# A nanobody against acylphosphatase

The target, acylphosphatase: MFDFLSKKDRTPPALPQGTERRRYIITGQVQGVGFRYRARYAAQTLDLTGWVQNEDDGSVTLEVQGDPDKFISLFAMIQKSDYIQITGIRSKNIPPDPWERGFSVKGY

The starting nanobody, numbered sequentially along its chain: QVQLQESGGGLVQAGGSLRLSCAASGNIASLSYVGWYRQAPGKEREFVAAILQKGLTLYADSVKGRFTISRDNAKNTVYLQMNSLKPEDTAVYYCASDDGSYWGQGTQVTVSS

The predicted pose of the binder on its target:
Amino acid sequence: MFDFLSKKDRTPPALPQGTERRRYIITGQVQGVGFRYRARYAAQTLDLTGWVQNEDDGSVTLEVQGDPDKFISLFAMIQKSDYIQITGIRSKNIPPDPWERGFSVKGY
Amino acid sequence: QVQLQESGGGLVQAGGSLRLSCAASGNIASLSYVGWYRQAPGKEREFVAAILQKGLTLYADSVKGRFTISRDNAKNTVYLQMNSLKPEDTAVYYCASDDGSYWGQGTQVTVSS
Repeated sequence: MFDFLSKKDRTPPALPQGTERRRYIITGQVQGVGFRYRARYAAQTLDLTGWVQNEDDGSVTLEVQGDPDKFISLFAMIQKSDYIQITGIRSKNIPPDPWERGFSVKGY
Repeated sequence: QVQLQESGGGLVQAGGSLRLSCAASGNIASLSYVGWYRQAPGKEREFVAAILQKGLTLYADSVKGRFTISRDNAKNTVYLQMNSLKPEDTAVYYCASDDGSYWGQGTQVTVSS
């Protein structure tokens, strides 16, 4: 009886047409220089979802989802730091996640 | 107000090369980035390559290793060197900056097999 709303009838929101998800592996002077904090701020400003994580080999993994035209702007915002020096990027498109809600920093 | 003008398109056989130019009316080095995009008939516009203000370059996976973006600040121009061209590279190529605030008219690239 009290269960008429207990199941979370969670239909994923329809993702806007053209939504892409991309995983980036980023090398350079990218750890300990505020990269993850800047990435989160840039993603929130650009209405992108995803996550960022430092890797043990010194690289950063960044997944972003949203309007792919905004992905360049994300890097432009991150690169404004004089302390961040990106020397290499590898990327791969991956399936979008319609349940993702924000942008998070992983590894804490 | 910066205006962008594409040039260098044309007809080329598969395996060939072509260099596109994106000439700016103002100081191109002041733009946050300059990007190349392309649109084939019946398809959505797709990202090709970008060069950011501090020189970082980004490429779509489909063109990595074949295309090179560069900038010559003295000539106020960004170039897209396209090597090993394939028929699927056939499209109208556009340069743009500042989240699409500045768009050129486009230049046609046609790659014949």

All structures and binding outcomes described here were computed, and none was measured in an experiment.

## CDR3 and the far end of CDR2

The first design made the substitution Asp99Asn in the nanobody's CDR3, and predicted affinity was essentially unchanged. Neither aspartate nor asparagine kept a lasting contact with the target, so removing the negative charge probably had little to act on. Elsewhere, the binder's Leu52 lost touch with the target's Gln79, at no evident cost. The starting sequence remained the running best.

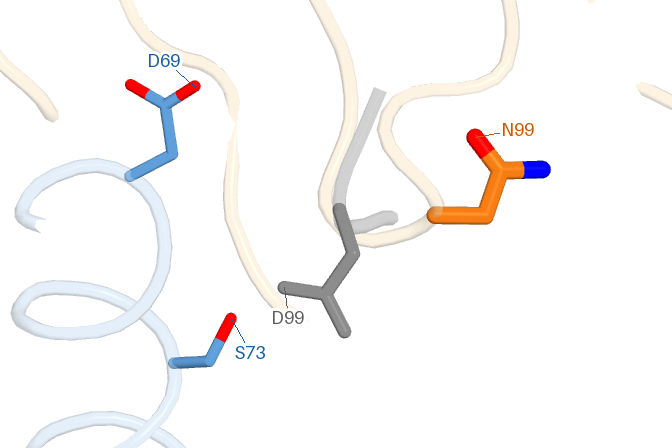
Asp99Asn near the target's Asp69 and Ser73, with the old side chain in gray, the new one in orange and target residues in blue. The close-ups each come from a single predicted structure, whose polar contacts are dashed; the text follows the consensus of the predictions, so the two can differ.

Next came Tyr59Thr in CDR2, which the calculation neither favored nor disfavored. The tyrosine had only grazed the target's Ser91, and the smaller threonine had no consistent partner. A large aromatic ring can look important, yet this one apparently contributed little. The substitution was not kept.

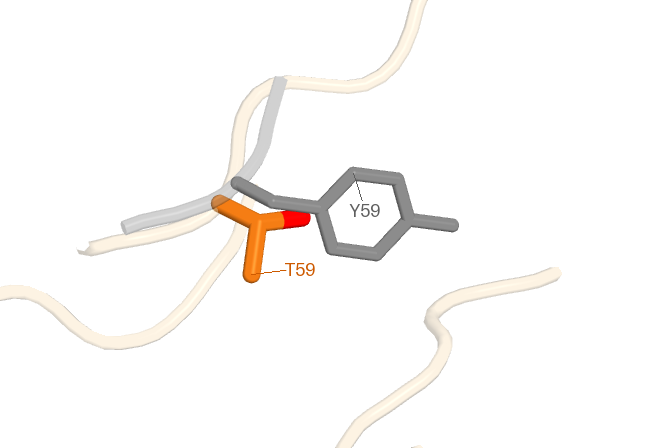
Tyr59Thr, with no target residue close enough to be drawn.

## CDR2 and CDR1 along the target's helix

With Leu52Ser, also in CDR2, predicted binding was far weaker. The leucine had rested against Phe75, Ala76 and Gln79, on one face of a target helix. The serine design could not be placed reliably on the target, so it offered no new contacts to inspect. Serine is short and polar, and it probably left bare a largely nonpolar patch that leucine had covered. Leu52 stayed.

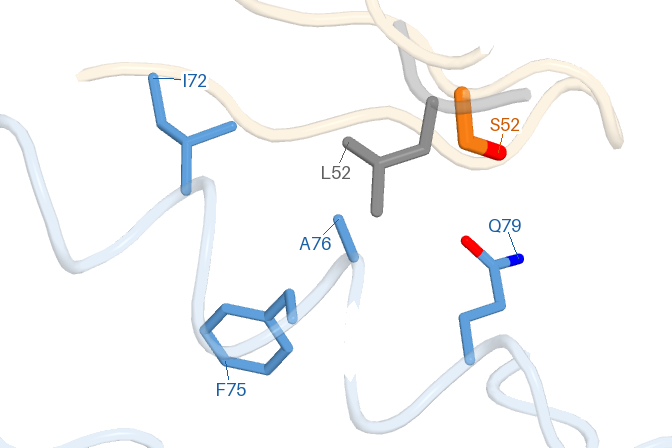
Leu52Ser overlaid on the earlier design's pose, with the target's Ile72, Phe75, Ala76 and Gln79.

The following design carried Gly55Asn in CDR2, and predicted affinity increased. Neither the glycine nor the asparagine held a contact with the target, but their neighbors changed. The binder's Leu52 now reached the target's Ile72, and its Gln53 formed a backbone hydrogen bond with the target's Gln79. Meanwhile, the binder's Lys54 gave up a salt bridge to the target's Asp82.

Asparagine tolerates some of the unusual backbone angles that glycine adopts in turns, while being less flexible. It may therefore have settled the loop into a better-fitting shape, although the contacts cannot establish that. This design became the running best.

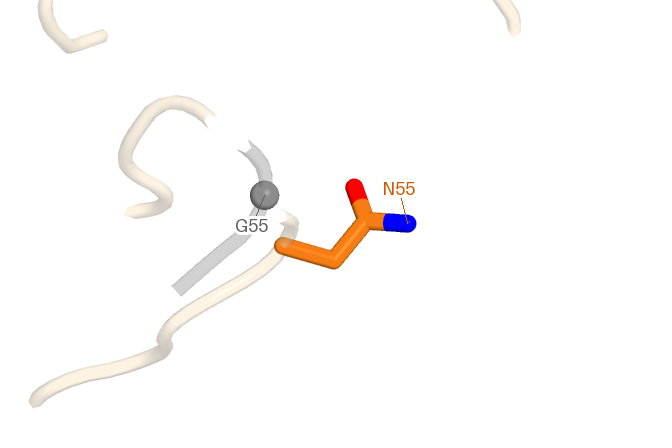
Gly55Asn, with no target residue near enough to appear.

Leu52Tyr, made on that background, was disfavored by the calculation. The tyrosine kept leucine's contacts with the target's Ile72, Phe75 and Ala76, added Gln79, and hydrogen-bonded to the backbone of Ile72. The binder's Tyr33 also reached the target's Ala76.

The losses lay nearby. The binder's Ala50 came away from the target's Ile72, while Gln53 lost its backbone hydrogen bond to the target's Gln79 and Lys54 stopped leaning on that residue. The ring seems to have made room for itself at its neighbors' expense, which shows why a substitution has to be judged across the whole interface. The running best kept its leucine.

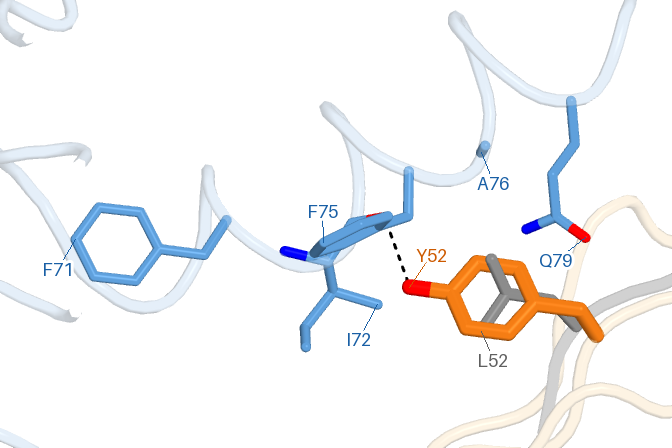
Leu52Tyr beside the target's Phe71, Ile72, Phe75, Ala76 and Gln79.

In CDR1, Tyr33Ile gave a design expected to be a much weaker binder. The tyrosine had lain against the target's Ile72, and with isoleucine the calculation found no convincing arrangement of the complex. Isoleucine is hydrophobic, but it is shorter, branches close to the backbone and has no hydroxyl. The position probably needed tyrosine's reach, flat ring or polar tip, though this design could not distinguish among them. Tyr33 was retained.

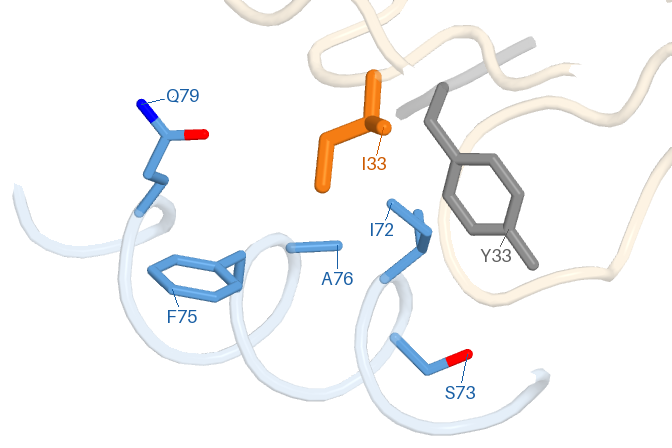
Tyr33Ile with the target's Ile72, Ser73, Phe75, Ala76 and Gln79.

Back in CDR2, Leu52Phe was inferior by the score. Like tyrosine, phenylalanine covered the target's Ile72, Phe75 and Ala76, extended to Gln79, and brought the binder's Tyr33 against Ala76. The same losses followed: the binder's Ala50 parted from the target's Ile72, Gln53 lost its backbone bond to Gln79, and Lys54 no longer rested on Gln79.

Since phenylalanine lacks the hydroxyl, the bulk of the ring was the likely problem in both designs. Taken with the serine result, this suggested that position 52 suited a nonpolar side chain of moderate size. The running best was unchanged.

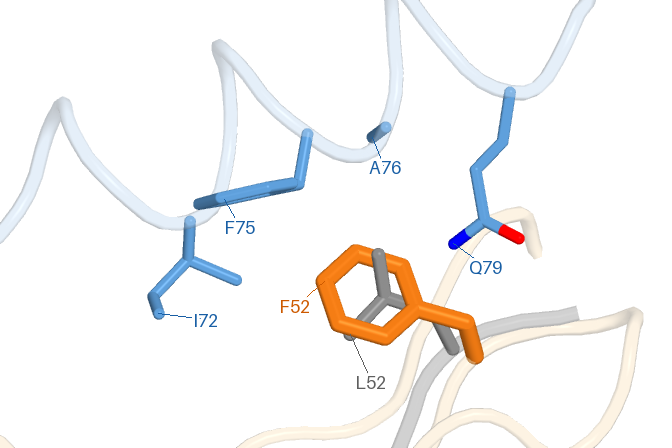
Leu52Phe next to the target's Ile72, Phe75, Ala76 and Gln79.

## CDR2 positions 56 and 58, and CDR3

Predicted affinity fell sharply with Leu58Arg in CDR2. The leucine had sat against the target's Ile72 and Phe75, and the arginine design yielded no dependable model of the complex. Those two hydrophobic side chains offer no partner for a positive charge, and taking a charged group out of water is costly. That mismatch plausibly explained the result, and the substitution was dropped.

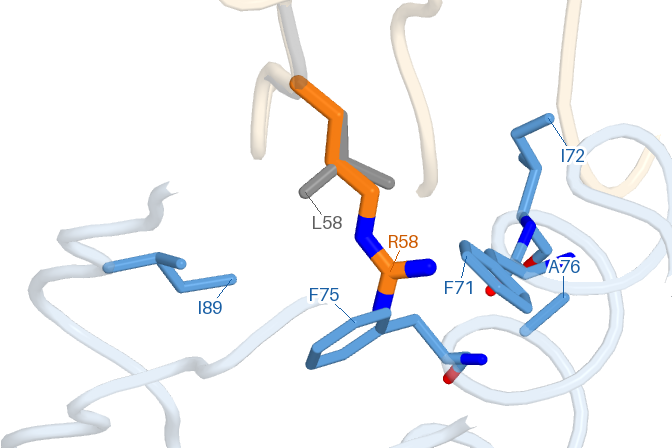
Leu58Arg superimposed on the earlier design's pose, with the target's Phe71, Ile72, Phe75, Ala76 and Ile89.

Leu56Glu, in the same loop, was strongly disfavored by the calculation. Leucine had spanned two parts of the target, touching Phe75 and Gln79 on the helix and Ile86 and Ile89 on the neighboring strand. With glutamate, the nanobody's placement became uncertain. A carboxylate would be poorly accommodated among these mostly nonpolar side chains, and it could not replace leucine's hydrophobic surface. The design was set aside.

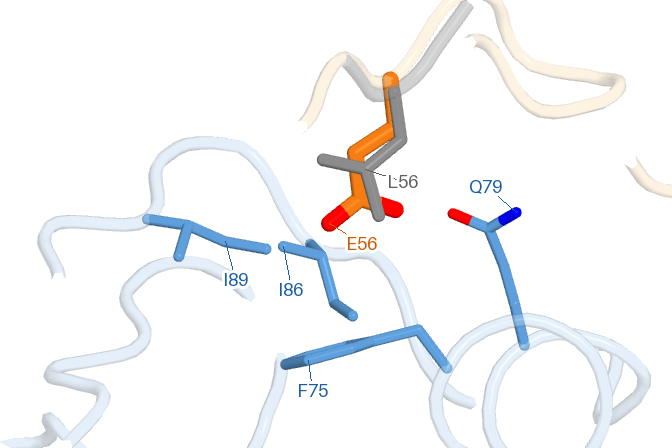
Leu56Glu laid onto the earlier design's pose, among the target's Phe75, Gln79, Ile86 and Ile89.

Leu56Phe was tried next, and predicted binding was much weaker. Leucine's contacts with the target's Phe75, Gln79, Ile86 and Ile89 gave way to a complex that could not be modelled with confidence. Charge could not be blamed here, because phenylalanine is itself nonpolar. Its larger, rigid ring probably did not fit the space between helix and strand, so shape appeared to matter as well as hydrophobicity. Leu56 remained.

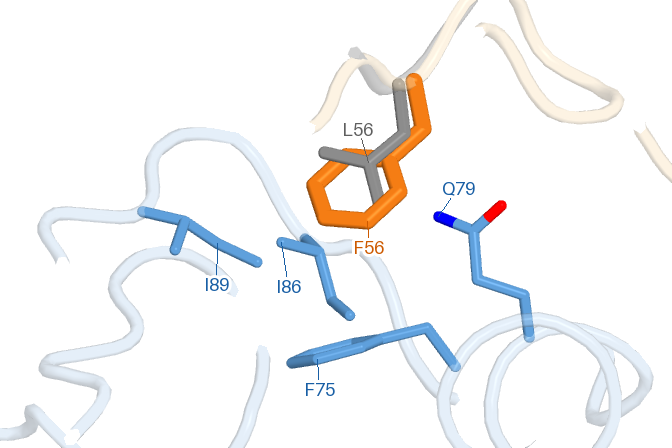
Leu56Phe with the target's Phe75, Gln79, Ile86 and Ile89.

In CDR3, Gly100Arg produced a design expected to be a stronger binder. Glycine, which has no side chain, had made no sustained contact. Arginine lay against Asp69, near the start of the target's helix, and formed a salt bridge with it. Its long side chain evidently bridged the gap and delivered a positive charge to an acidic partner, something arginine had lacked among the hydrophobic neighbors of position 58. This design, carrying Asn55 and Arg100, became the running best.

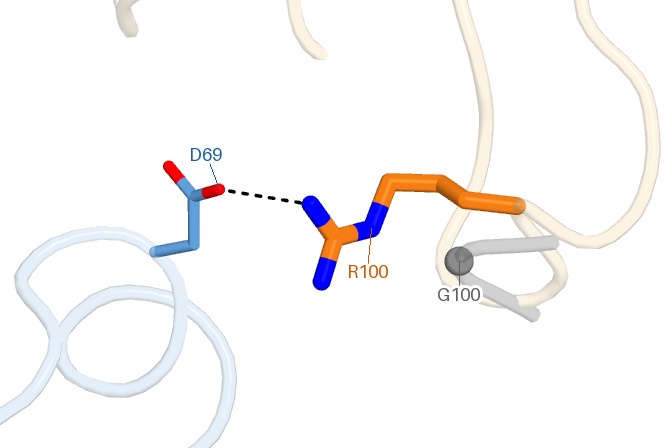
Gly100Arg and the target's Asp69.

Leu56Glu was then made on the new background, where it decreased predicted affinity greatly. As before, leucine had touched the target's Phe75, Gln79, Ile86 and Ile89, and the glutamate design had no trustworthy binding geometry. The salt bridge gained in CDR3 apparently could not compensate for a charge in this nonpolar site. The substitution was again discarded.

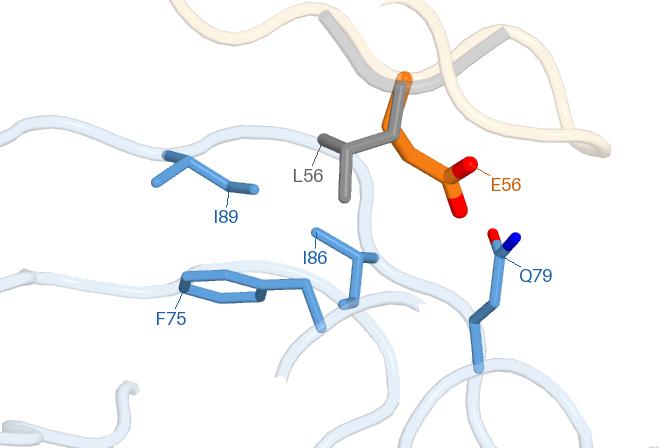
Leu56Glu in the Arg100 background, with the target's Phe75, Gln79, Ile86 and Ile89.

The Leu56Ser design was far inferior by the score. Serine only brushed the target's Ile86 and Ile89 and lost leucine's contacts with Phe75 and Gln79. The surrounding loop adjusted: the binder's Leu58 reached the target's Ile89, its Leu52 traded Ile72 for Gln79, and its Gln53 lost the backbone hydrogen bond to Gln79.

Serine probably left the site underfilled. With charged, aromatic and small polar replacements all faring badly, the simplest inference was that position 56 needed both leucine's size and its nonpolar character. The running best stood.

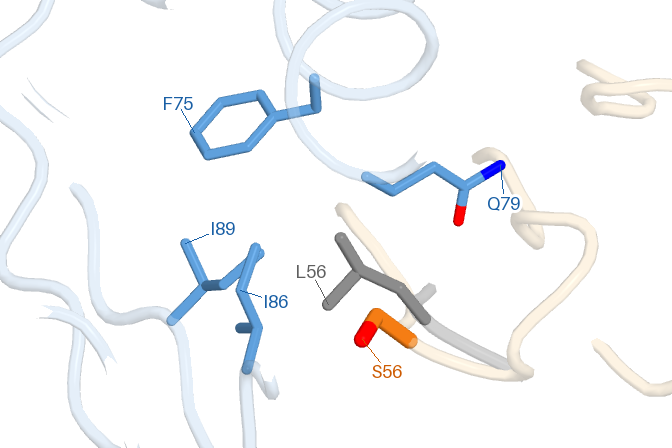
Leu56Ser facing the target's Phe75, Gln79, Ile86 and Ile89.

Leu58Met followed, and the calculation favored it. Methionine preserved leucine's contacts with the target's Ile72 and Phe75 and also reached Tyr24 on a target strand. In the framework, the binder's Asp61 gained a salt bridge to the target's Arg22.

Methionine is longer and more flexible than leucine but, unlike arginine, uncharged. It could plausibly extend the hydrophobic contact without burying a charge, although the new salt bridge may have shared in the gain. Met58 joined Asn55 and Arg100 in the running best.

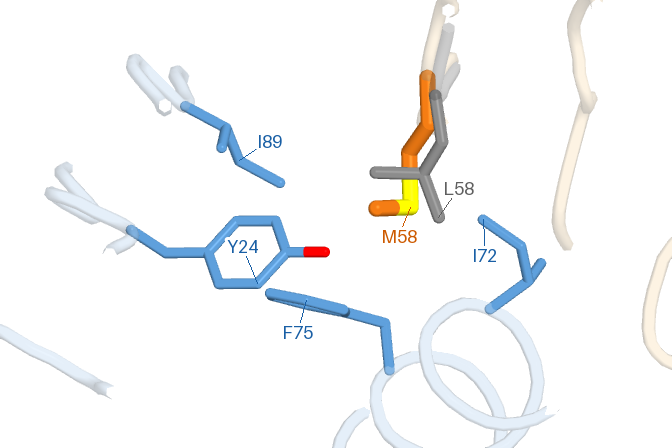
Leu58Met with the target's Tyr24, Ile72, Phe75 and Ile89.

## The start of CDR2 against the helix

With Ala50Leu in CDR2, predicted binding became far weaker. Alanine had only lightly touched the target's Ile72, whereas leucine made full contact, and the binder's Met58 additionally reached the target's Ile89. However, the binder's Leu52 lost Ile72. Its Tyr33, which by this stage rested against the target's Ser73 and hydrogen-bonded to it, lost both interactions.

Several binder side chains already converged on Ile72, so the larger residue probably crowded them out of place. A light contact did not necessarily mean there was room to fill. Ala50 was kept.

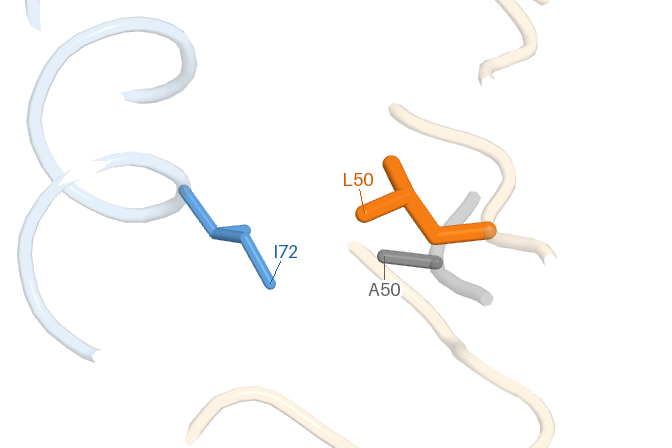
Ala50Leu beside the target's Ile72.

Leu52Tyr, applied to the design containing Met58, decreased predicted affinity. Tyrosine again added the target's Gln79 to leucine's contacts with Ile72, Phe75 and Ala76, and hydrogen-bonded to the Ile72 backbone. The binder's Tyr33 shifted its nonpolar contact from the target's Ser73 to Ala76. The backbone bond from the binder's Gln53 to the target's Gln79 disappeared, as did the salt bridge from the binder's Asp61 to the target's Arg22.

Every design with a ring at position 52 had lost that backbone bond, supporting the idea that extra bulk disturbed the loop's fit. The substitution was not carried forward.

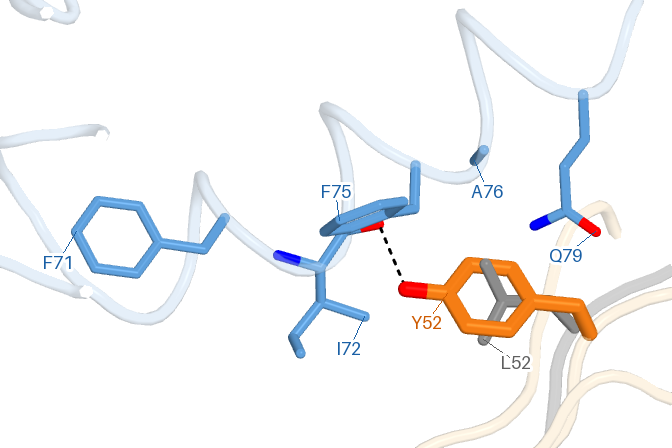
Leu52Tyr in the Met58 background, with the target's Phe71, Ile72, Phe75, Ala76 and Gln79.

## The interface as a whole

The best design overall combined Gly55Asn, Gly100Arg and Leu58Met. Its predicted binding was far stronger than that of the starting nanobody, and its interface was modelled with confidence.

Its sequence was: QVQLQESGGGLVQAGGSLRLSCAASGNIASLSYVGWYRQAPGKEREFVAAILQKNLTMYADSVKGRFTISRDNAKNTVYLQMNSLKPEDTAVYYCASDDRSYWGQGTQVTVSS

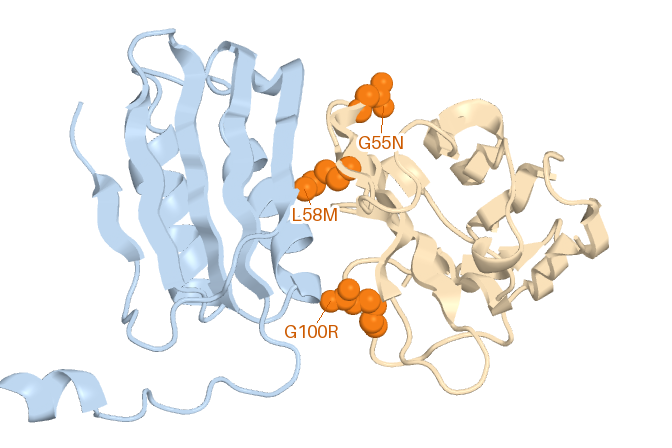
The whole final complex, with the target in pale blue, the nanobody in pale orange and the side chains that differ from the start as orange spheres.

The predictions favored a closely fitted nonpolar surface over the target's helix and adjacent strands. The binder's Tyr33, Phe47, Leu52 and Met58 gathered around the target's Ile72, with Leu52 also covering Phe75 and Ala76, and Met58 extending to Phe75 and Tyr24. The binder's Leu56 lay against the target's Gln79, Ile86 and Ile89. Among the residues tried, the calculation preferred tyrosine at 33, a small alanine at 50, leucine at 52 and 56, and a flexible, uncharged methionine at 58.

Polar contacts surrounded this core. The binder's Tyr33 hydrogen-bonded to the target's Ser73, Gln53 made its backbone bond with Gln79, and Lys54 bonded to the backbone of Gln79, Ser81 and Ile84. The binder's Asp61 paired with the target's Arg22. Arginine was favored at binder position 100, where it still lay against the target's Asp69, although that salt bridge was not evident in the final model. Asparagine was favored at 55, perhaps for loop shape, while the substitutions at 59 and 99 made little difference.

The predictions disfavored charge at binder positions 56 and 58, small polar residues or aromatic rings at 52 and 56, extra bulk at 50, and isoleucine at 33. They favored adding contacts only where the hydrophobic core could stay in place.